The target is an ArnR1-like winged helix-turn-helix domain-containing protein from Candidatus Marsarchaeota group 2.

Target sequence: MSVKKKRTKLDLYATILEVVRRFDGGARVTKISYGVGMPVDRLRVFLKELEQFGFLVRTTGESRETLYRVTSRGQRYLKTYWQLVGLLEPIDIHD

Starting antibody Fv, with each chain numbered sequentially: VH: QVQLVQSGGGLVQPGGSLRVSCAASGFTFSDYNMDWVRQAPGKGFEWVGRSKNKADNYTTEYAASVRGRFTISRHTSEDLLYLELNTVKTEDTAVYFCARDPDGVDEASDWWGGLDIWGQGTMVTVSS VL: DIQMTQSPSSVSASVGDRVIITCRASQGIHYFLAWYQQKPGRAPRLLIYDATRLKSGVPSRFSGRGSGTEFTLTINSLQPEDFATYYCQQNLNTPYTFGGGTKVEIK

This is the structural model for those sequences.
């Protein structure tokens, strides 16, 4: 039976995308692993899912390394994600 | 190269109507959200509304202060953005700017926020 | 609507000074904040987007910091051409509201 956690896959997707976007020109998997705090083998599962959703693409760096970049569709996910988070914040109730 | 050139505007009486135009060049107009922002004399900025891009079927959004009175539209084959001001009030007196919003555009994926290209502004004066 | 509060409303500074402008959002906007420069009679110029990212062609003496609700624009070593009014804008939720502006005056 899976553990019920407050942090969903949707939260993890957002975290990964935000780490990737820090890197102009793209991010190496080891940089993403460090930034997210997740072992590379586990991270690759999520990277594949994000590619399947069209939120990430792979490119080849100048030294022939594999780099990940956030797509416009991934950027739309991030904006939507933070809009949702904003709706969950308590409203000020003042007189 | 990339530019927005505005035209129209001028003096209008309260309750009247006019149109401000914005001509785009040097970029793929249909890919971008396009915003209208106004600045009253000596004041800060107020976001007026936007036309979303082709992927979002050019749907529009408006600030509450102008909803129902102003209309944003595009002439897509001519790369023109319009703002039609109807039933104008004296508080609509401002310089009206059109601006390009690269949010959600693949070509502009390195720019995910902010209004990166602005028109020169068009003065609209609402006065008896 | 998200309200943006900007301070100070004006500042007088000398060439070479460090100027810090603060912007506060009424609710969390994460990094969805832009900074603009406007000179009299001109359209605004985008300086900073996503709170911290410098637009291409903007001098490196400009920098942005912050996330959530508190943001700063810093001008290191103020230059004569930096005399202008500066505005923040949130672009998380429509209406994309602006701060009230900060006029930077030389001397």
């Amino acid at each position: 039976m899976s553990v019920k956690k407050k942090r969903t896959k949707l939260d993890l997707y957002a975290t990964i995308l935000e780490v990737v976007r820090r890197f102009d020109g793209g991010a190496r998997v080891t940089k993403i692993s460090y930034g997210v705090g997740m072992p590379v083998d586990r991270l690759r599962v999520f990277l594949k899912e994000l590619e399947q959703f069209g939120f990430l693409v792979r490119t080849t760096g100048e030294s022939r390394e594999t780099l990940y970049r956030v797509t416009s569709r991934g950027q739309r996910y991030l904006k939507t994600y933070w809009q949702l988070v904003g709706l969950l914040e308590p409203i000020d109730i003042h007189d | 190269q990339v530019q927005l050139v505005q035209s129209g505007g001028g003096l209008v009486q309260p309750g009247g109507s006019l149109r401000v135009s914005c001509a785009a060049s040097g970029f793929t107009f249909s890919d971008y959200n396009m915003d209208w922002v106004r600045q009253a004399p000596g004041k800060g900025f107020e976001w007026v509304g936007r036309s979303k891009n082709k992927a979002d079927n050019y749907t529009t959004e408006y600030a509450a202060s102008v909803r129902g009175r102003f209309t944003i539209s595009r002439h897509t084959s001519e790369d023109l953005l319009y703002l039609e001001l109807n039933t104008v009030k004296t508080e609509d007196t401002a310089v009206y700017f059109c601006a390009r919003d690269p949010d959600g555009v693949d070509e502009a994926s390195d720019w995910w926020g902010g209004l990166d290209i602005w028109g020169q502004g068009t003065m609209v004066t609402v006065s008896s | 609507d998200i309200q943006m509060t900007q301070s100070p409303s004006s500042v007088s500074a000398s060439v070479g000074d460090r100027v810090i402008i603060t912007c506060r959002a009424s609710q969390g906007i994460h990094y969805f904040l832009a900074w603009y420069q406007q000179k009299p009679g001109r359209a605004p110029r985008l300086l900073i987007y996503d709170a911290t990212r410098l637009k291409s062609g903007v001098p490196s003496r400009f920098s942005g910091r912050g996330s959530g609700t508190e943001f700063t624009l810093t001008i290191n070593s103020l230059q004569p051409e930096d005399f202008a009014t500066y505005y923040c804008q949130q672009n998380l939720n429509t209406p994309y509201t602006f701060g009230g502006g900060t006029k930077v005056e030389i001397k």

All structures and changes in binding described here are computational predictions, not measurements.

## Step 1: CDR-H3 and CDR-L3

We begin with heavy-chain D103→H/light-chain L92→V. D103 forms a salt bridge with target K79, while L92 lies against target W82 and Q83 and hydrogen-bonds to Q83 through its backbone. Predicted affinity is sharply reduced. The model cannot place this variant reliably, so there are no new contacts to read. Losing the acid and shortening the leucine could each contribute.

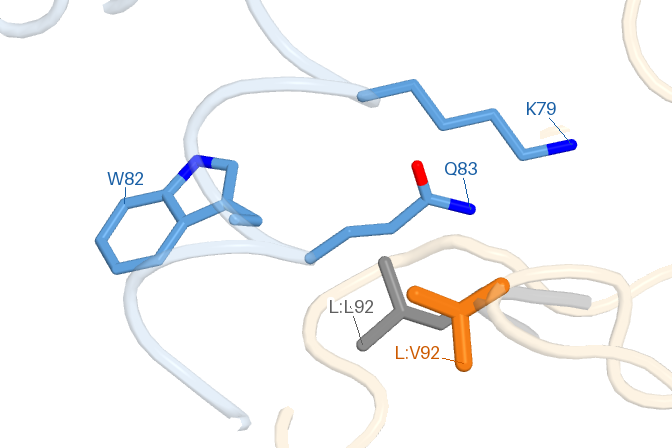
Light-chain L92→V near target K79, W82 and Q83, with the old side chain gray, the new one orange and target residues blue. Throughout, dashed lines are the polar contacts of just the one model drawn; only those that persist from model to model count as bonds in the text.

## Step 2: Two aromatics

Next comes heavy-chain W111→Y/light-chain Y31→T. W111 has no lasting contact with the target, and Y31 rests on target E18 and R21. Relative to the starting design, this is predicted to bind better, and it becomes the working design. Y111 also stays clear of the target, T31 only grazes R21, and light-chain R53 loses its salt bridge to target D24. The contacts don't explain the gain, and neither substitution can be credited alone.

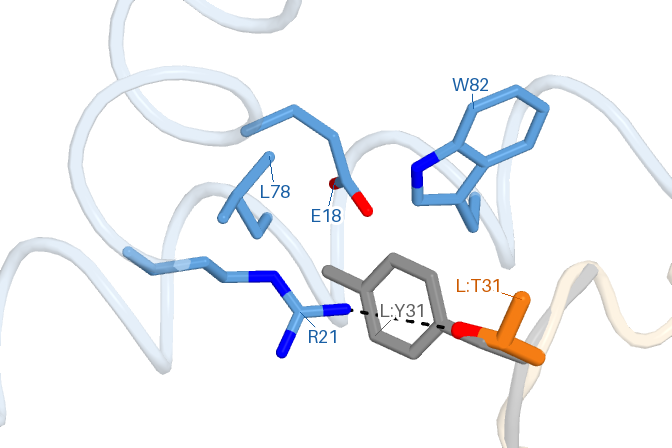
Light-chain Y31→T with target E18, R21, L78 and W82.

## Step 3: Around target K79

In light-chain F32→V/N91→M, the original phenylalanine covers target K79 and W82, and the N91 backbone hydrogen-bonds to K79. Modelled binding drops steeply. V32 reaches only W82, M91 hardly meets K79, and light-chain Y96 loses its hydrogen bond to that lysine. Heavy-chain W112 picks up packing against K79 and W82, but this apparently cannot replace the original pocket.

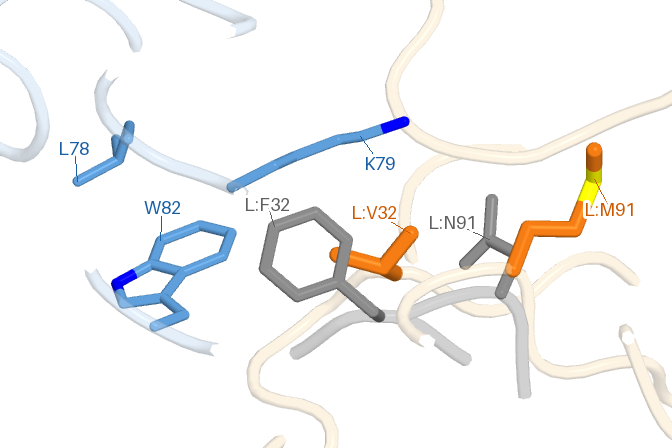
Light-chain F32→V/N91→M with target L78, K79 and W82.

## Step 4: A pair of histidines

Light-chain Q27→H/L92→H changes a glutamine that skims target G86 and E89, along with the leucine on target W82 and Q83. The pair gives a predicted affinity that is badly compromised. No dependable pose emerges, so I can only guess that a polar ring suits this packing site less well than leucine.

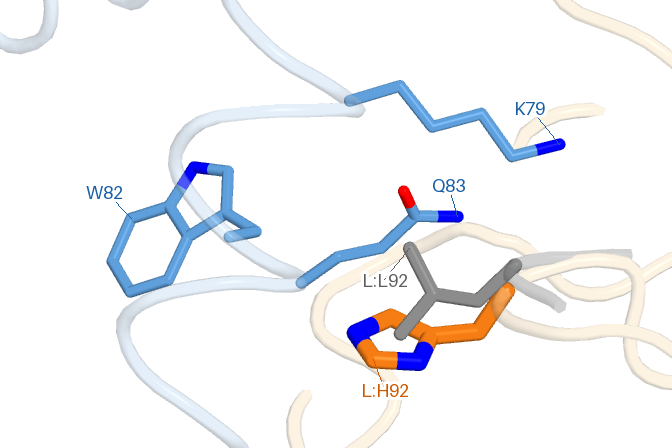
Light-chain L92→H with target K79, W82 and Q83.

## Step 5: Beside target R21

Now take light-chain T31→A/R53→I. T31 brushes target R21, and R53 hydrogen-bonds to that residue's backbone despite their like charges. Engagement is expected to be severely impaired. Both new side chains merely graze target R22, and heavy-chain W112 comes off target L78. Neither alanine nor isoleucine has a hydrogen-bonding side chain, a plausible handicap on so polar a patch.

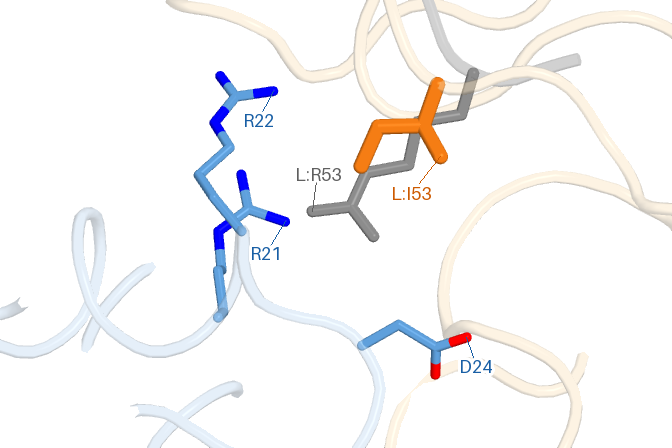
Light-chain R53→I with target R21, R22 and D24.

## Step 6: Acidic side chains

Heavy-chain D56→E/light-chain F32→D lengthens the acid paired with target R76 and replaces the ring over target K79 and W82. Computed affinity is greatly reduced, and the binder's placement becomes uncertain. Aspartate might seem a natural partner for K79, but it cannot cover a tryptophan as phenylalanine does. The longer glutamate may share the blame.

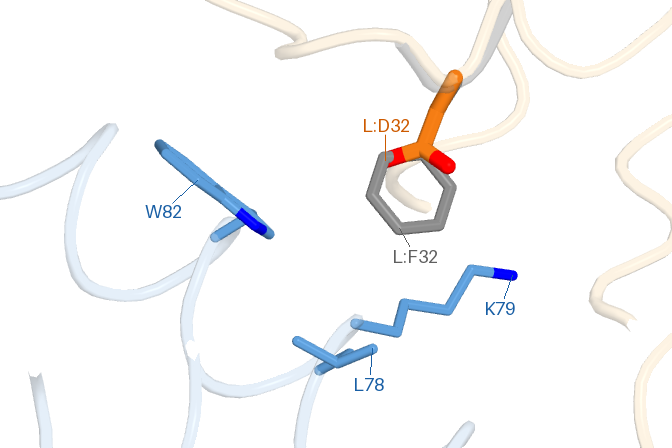
Light-chain F32→D, laid onto the earlier design's pose, with target L78, K79 and W82.

## Step 7: Tyrosines in CDR-L3

Light-chain L92→Y/N93→Y alters the leucine on target W82 and Q83 and an asparagine that hydrogen-bonds to Q83. Compared with the working design, this is predicted to bind worse. Y92 extends its packing to target K79, and Y93 leans on Q83. The pose shifts, giving CDR-H3 new bonds to target R73 while heavy-chain W112 leaves target R21. The bulkier rings seem to add local contact at the expense of fit elsewhere.

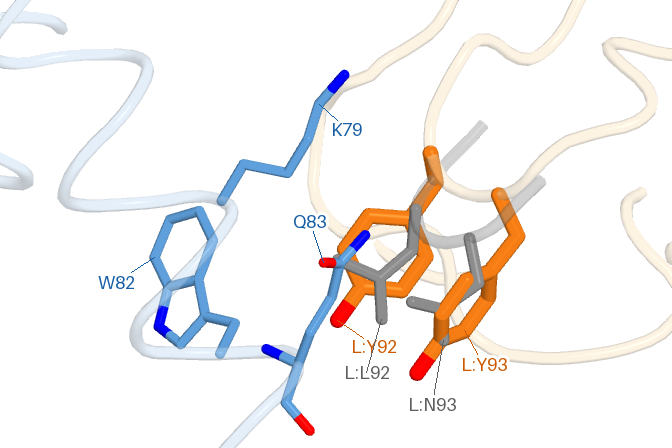
Light-chain L92→Y/N93→Y with target K79, W82 and Q83.

## Step 8: Heavy-chain charge

In heavy-chain D56→N/E107→K, D56 is the salt-bridge partner of target R76, while E107 has no regular partner on the target. Predicted binding falls a long way. Neither new residue holds a contact, and heavy-chain D106 loses a hydrogen bond to target S72. Both substitutions make the binder more positive, which probably sits badly with a face rich in arginine and lysine.

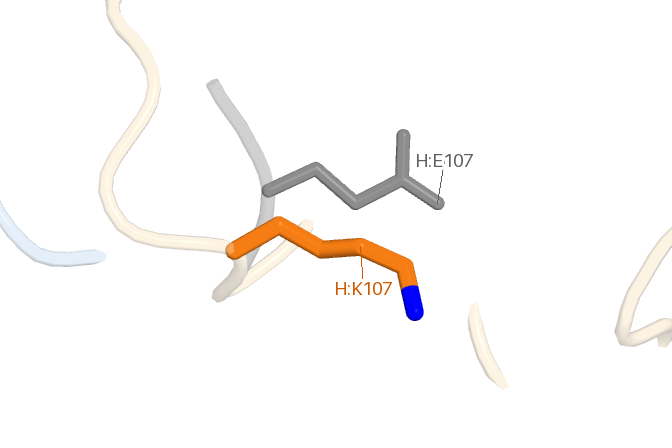
Heavy-chain E107→K, with no target residue close enough to be drawn.

## Step 9: CDR-L2 and CDR-L3

Light-chain D50→A/L92→I changes the aspartate paired with target R21 and the leucine against target W82 and Q83. The resulting affinity is predicted to be heavily compromised. I92 keeps the leucine's contacts, but A50 makes none. Light-chain R53 also lets go of R21, and light-chain H30 loses its hydrogen bond to target E18. I suspect D50 helps organize this whole corner.

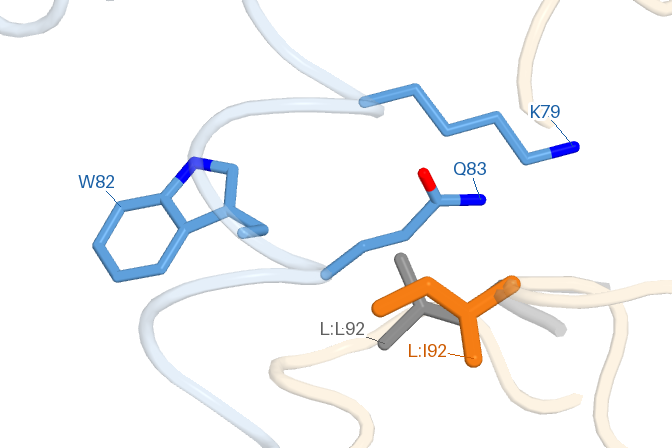
Light-chain L92→I with target K79, W82 and Q83.

## Step 10: Methionine and valine

Light-chain F32→M/N93→V revisits the ring on target K79 and W82 and the hydrogen bond to target Q83. Engagement is expected to be much weaker. M32 still reaches both residues, V93 touches Q83 without bonding, and light-chain Y96 again loses K79. A flexible side chain may be a poor stand-in for a flat ring, though the missing Q83 bond could matter too.

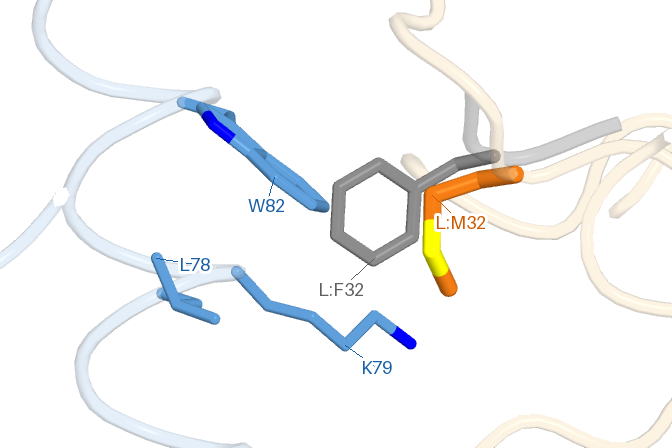
Light-chain F32→M with target L78, K79 and W82.

## Step 11: Serine and leucine

With light-chain D50→S/N91→L, the old residues are the acid on target R21 and the asparagine whose backbone meets target K79. Predicted affinity is reduced. L91 retains the backbone bond, but S50 finds no partner and the pose moves. As with D50→A, light-chain R53 and H30 lose their hydrogen bonds to target R21 and E18, which strengthens the case for an acid at position 50.

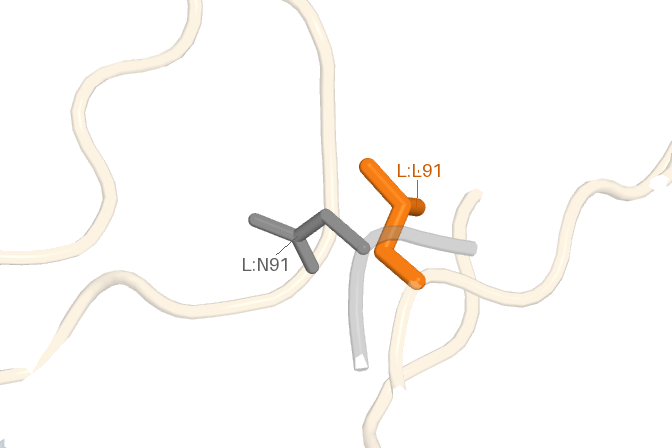
Light-chain N91→L, with no target residue near enough to be drawn.

## Step 12: Larger aliphatics

Heavy-chain A108→V/light-chain N93→L replaces an alanine just within reach of target R69 and the asparagine bonded to target Q83. This variant is predicted to bind less well than the working design. V108 makes no lasting contact, and heavy-chain D106 loses the backbone of target S72. Like tyrosine and valine before it, L93 trades a hydrogen bond for packing, so Q83 may prefer a polar neighbor.

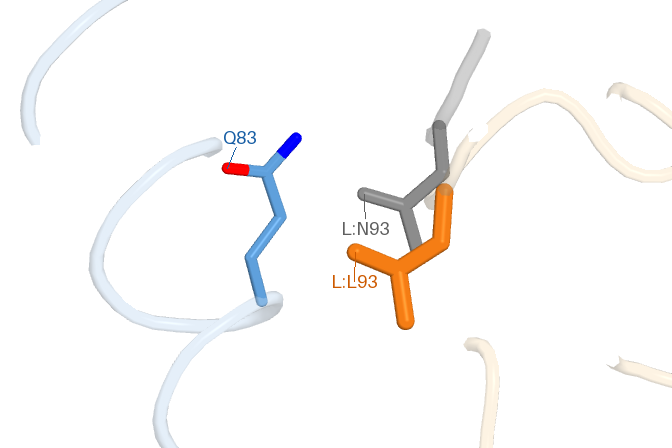
Light-chain N93→L with target Q83.

## Step 13: CDR-H2 and CDR-L1

Heavy-chain D56→N/light-chain T31→K changes the salt-bridge partner of target R76 and the threonine grazing target R21. Modelled binding drops. This time N56 hydrogen-bonds to R76, while K31 settles on nothing. A neutral amide presumably holds arginine less firmly than a carboxylate does, and a lysine near R21 may add repulsion.

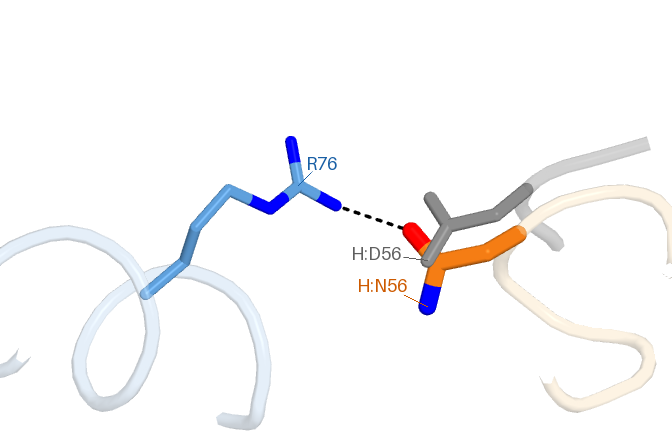
Heavy-chain D56→N with target R76.

## Step 14: Within CDR-H3

In heavy-chain G104→R/W112→Y, the glycine lightly contacts target S72 and Q75, and the tryptophan spreads over target R21, V70, Q75 and L78. Predicted affinity is roughly conserved, and the working design stays as it is. Y112 hydrogen-bonds to R21 and rests on Q75, while R104 only skims S72. Heavy-chain D103 loses its salt bridge to target K79, but light-chain R53 regains target D24. Gains and losses may simply cancel.

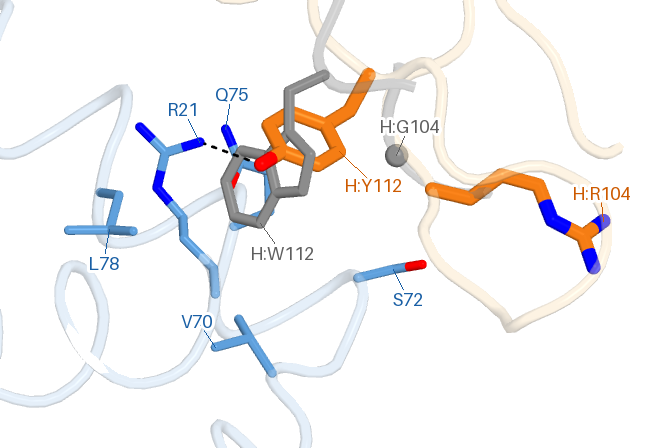
Heavy-chain G104→R/W112→Y with target R21, V70, S72, Q75 and L78.

## Step 15: Histidine and isoleucine

Light-chain R53→H/L92→I replaces the arginine bonded to the backbone of target R21 and the leucine on target W82 and Q83. Engagement is expected to be impaired. I92 again preserves the contacts, whereas H53 makes none that persist. Arginine's reach looks useful here, although a cost from isoleucine's branching cannot be excluded.

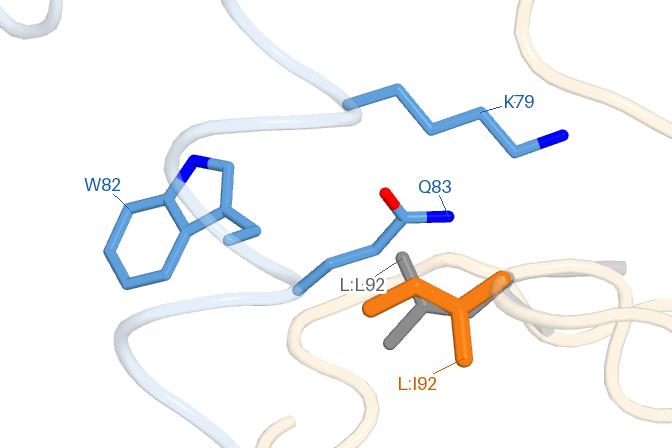
Light-chain L92→I beside target K79, W82 and Q83.

## Step 16: Basic residues in CDR-H3

Heavy-chain D103→K/V105→R changes the acid paired with target K79 and a valine at the fringe of target S72 and Q75. Computed affinity is strongly reduced. K103 has no partner, R105 just brushes S72, and heavy-chain D106 loses its bonds to that serine. Step 14 lost the K79 salt bridge at no clear net cost, so the added positive charge may matter more than the missing bridge.

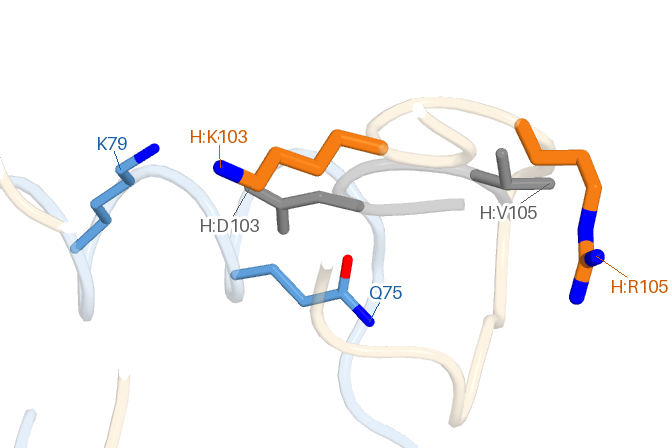
Heavy-chain D103→K/V105→R with target Q75 and K79.

## Step 17: Alanine and phenylalanine

In heavy-chain D110→A/W112→F, D110 paired with target R69 at the outset but has no stable contact in the working design. W112 lies across target R21, V70, Q75 and L78. This variant is predicted to bind better, and both substitutions are carried forward. F112 keeps all that packing except V70, and A110 stays off the target. Heavy-chain D106 gives up a hydrogen bond to target S72 but now pairs with R69 and rests on target T71, while the heavy-chain V105 backbone bonds to Q75. Perhaps the smaller side chains let the loop settle more comfortably, though their separate contributions are unknown.

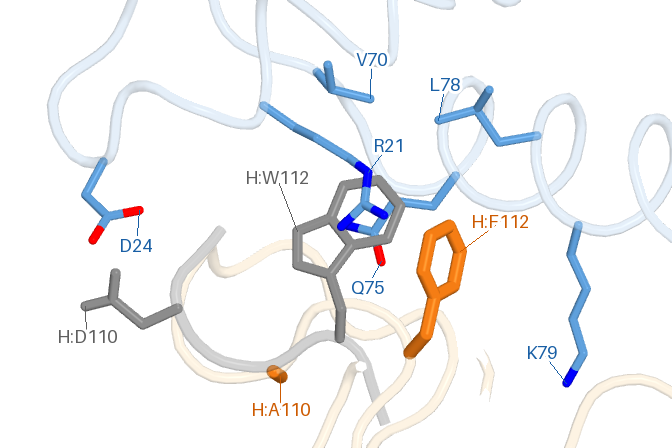
Heavy-chain D110→A/W112→F with target R21, D24, V70, Q75, L78 and K79.

## The resulting design

The best design overall carries heavy-chain D110→A/W111→Y/W112→F and light-chain Y31→T. It is predicted to bind far better than the starting design, with a confidently modelled interface.

Final sequence: VH: QVQLVQSGGGLVQPGGSLRVSCAASGFTFSDYNMDWVRQAPGKGFEWVGRSKNKADNYTTEYAASVRGRFTISRHTSEDLLYLELNTVKTEDTAVYFCARDPDGVDEASAYFGGLDIWGQGTMVTVSS VL: DIQMTQSPSSVSASVGDRVIITCRASQGIHTFLAWYQQKPGRAPRLLIYDATRLKSGVPSRFSGRGSGTEFTLTINSLQPEDFATYYCQQNLNTPYTFGGGTKVEIK

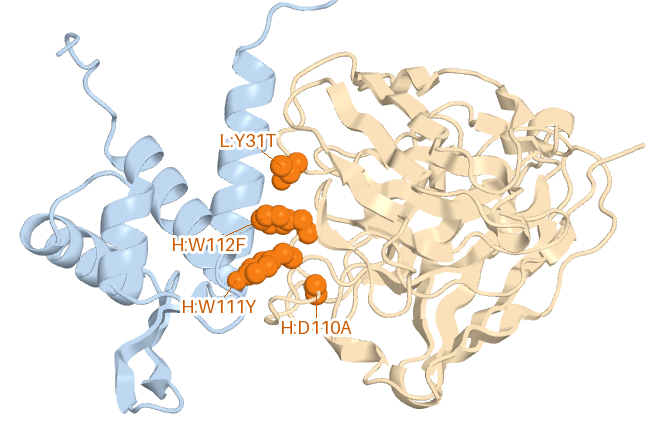
The whole final complex, with the target pale blue, the binder pale orange and side chains that differ from the start as orange spheres.

## What this target wants

Since substitutions always came in pairs, preferences at single positions are inferences. Around target K79, W82 and Q83, the predictions favor keeping the light chain intact: aromatic F32 and aliphatic L92 for packing, H30 bonding to target E18 and W82, N91 and Y96 holding K79, and polar N93 near Q83.

They also favor acids facing the target's basic residues: light-chain D50 for R21, and heavy-chain D56, D103 and D106 for R76, K79 and R69. Light-chain R53 is a useful positive charge, reaching target D24 and the R21 backbone in the final model.

Near target R21, smaller side chains appear welcome. Heavy-chain Y111 and F112 end up sharing the patch formed by target R21, V70, Q75 and L78, and light-chain T31 hydrogen-bonds to R21. Heavy-chain position 110, whose acid had lost its partner, accommodates alanine.

The predictions argue against neutralizing or reversing the paired acids, adding lysines near this basic face, giving up the ring at light-chain 32, and trading the light chain's hydrogen bonds for hydrophobic bulk.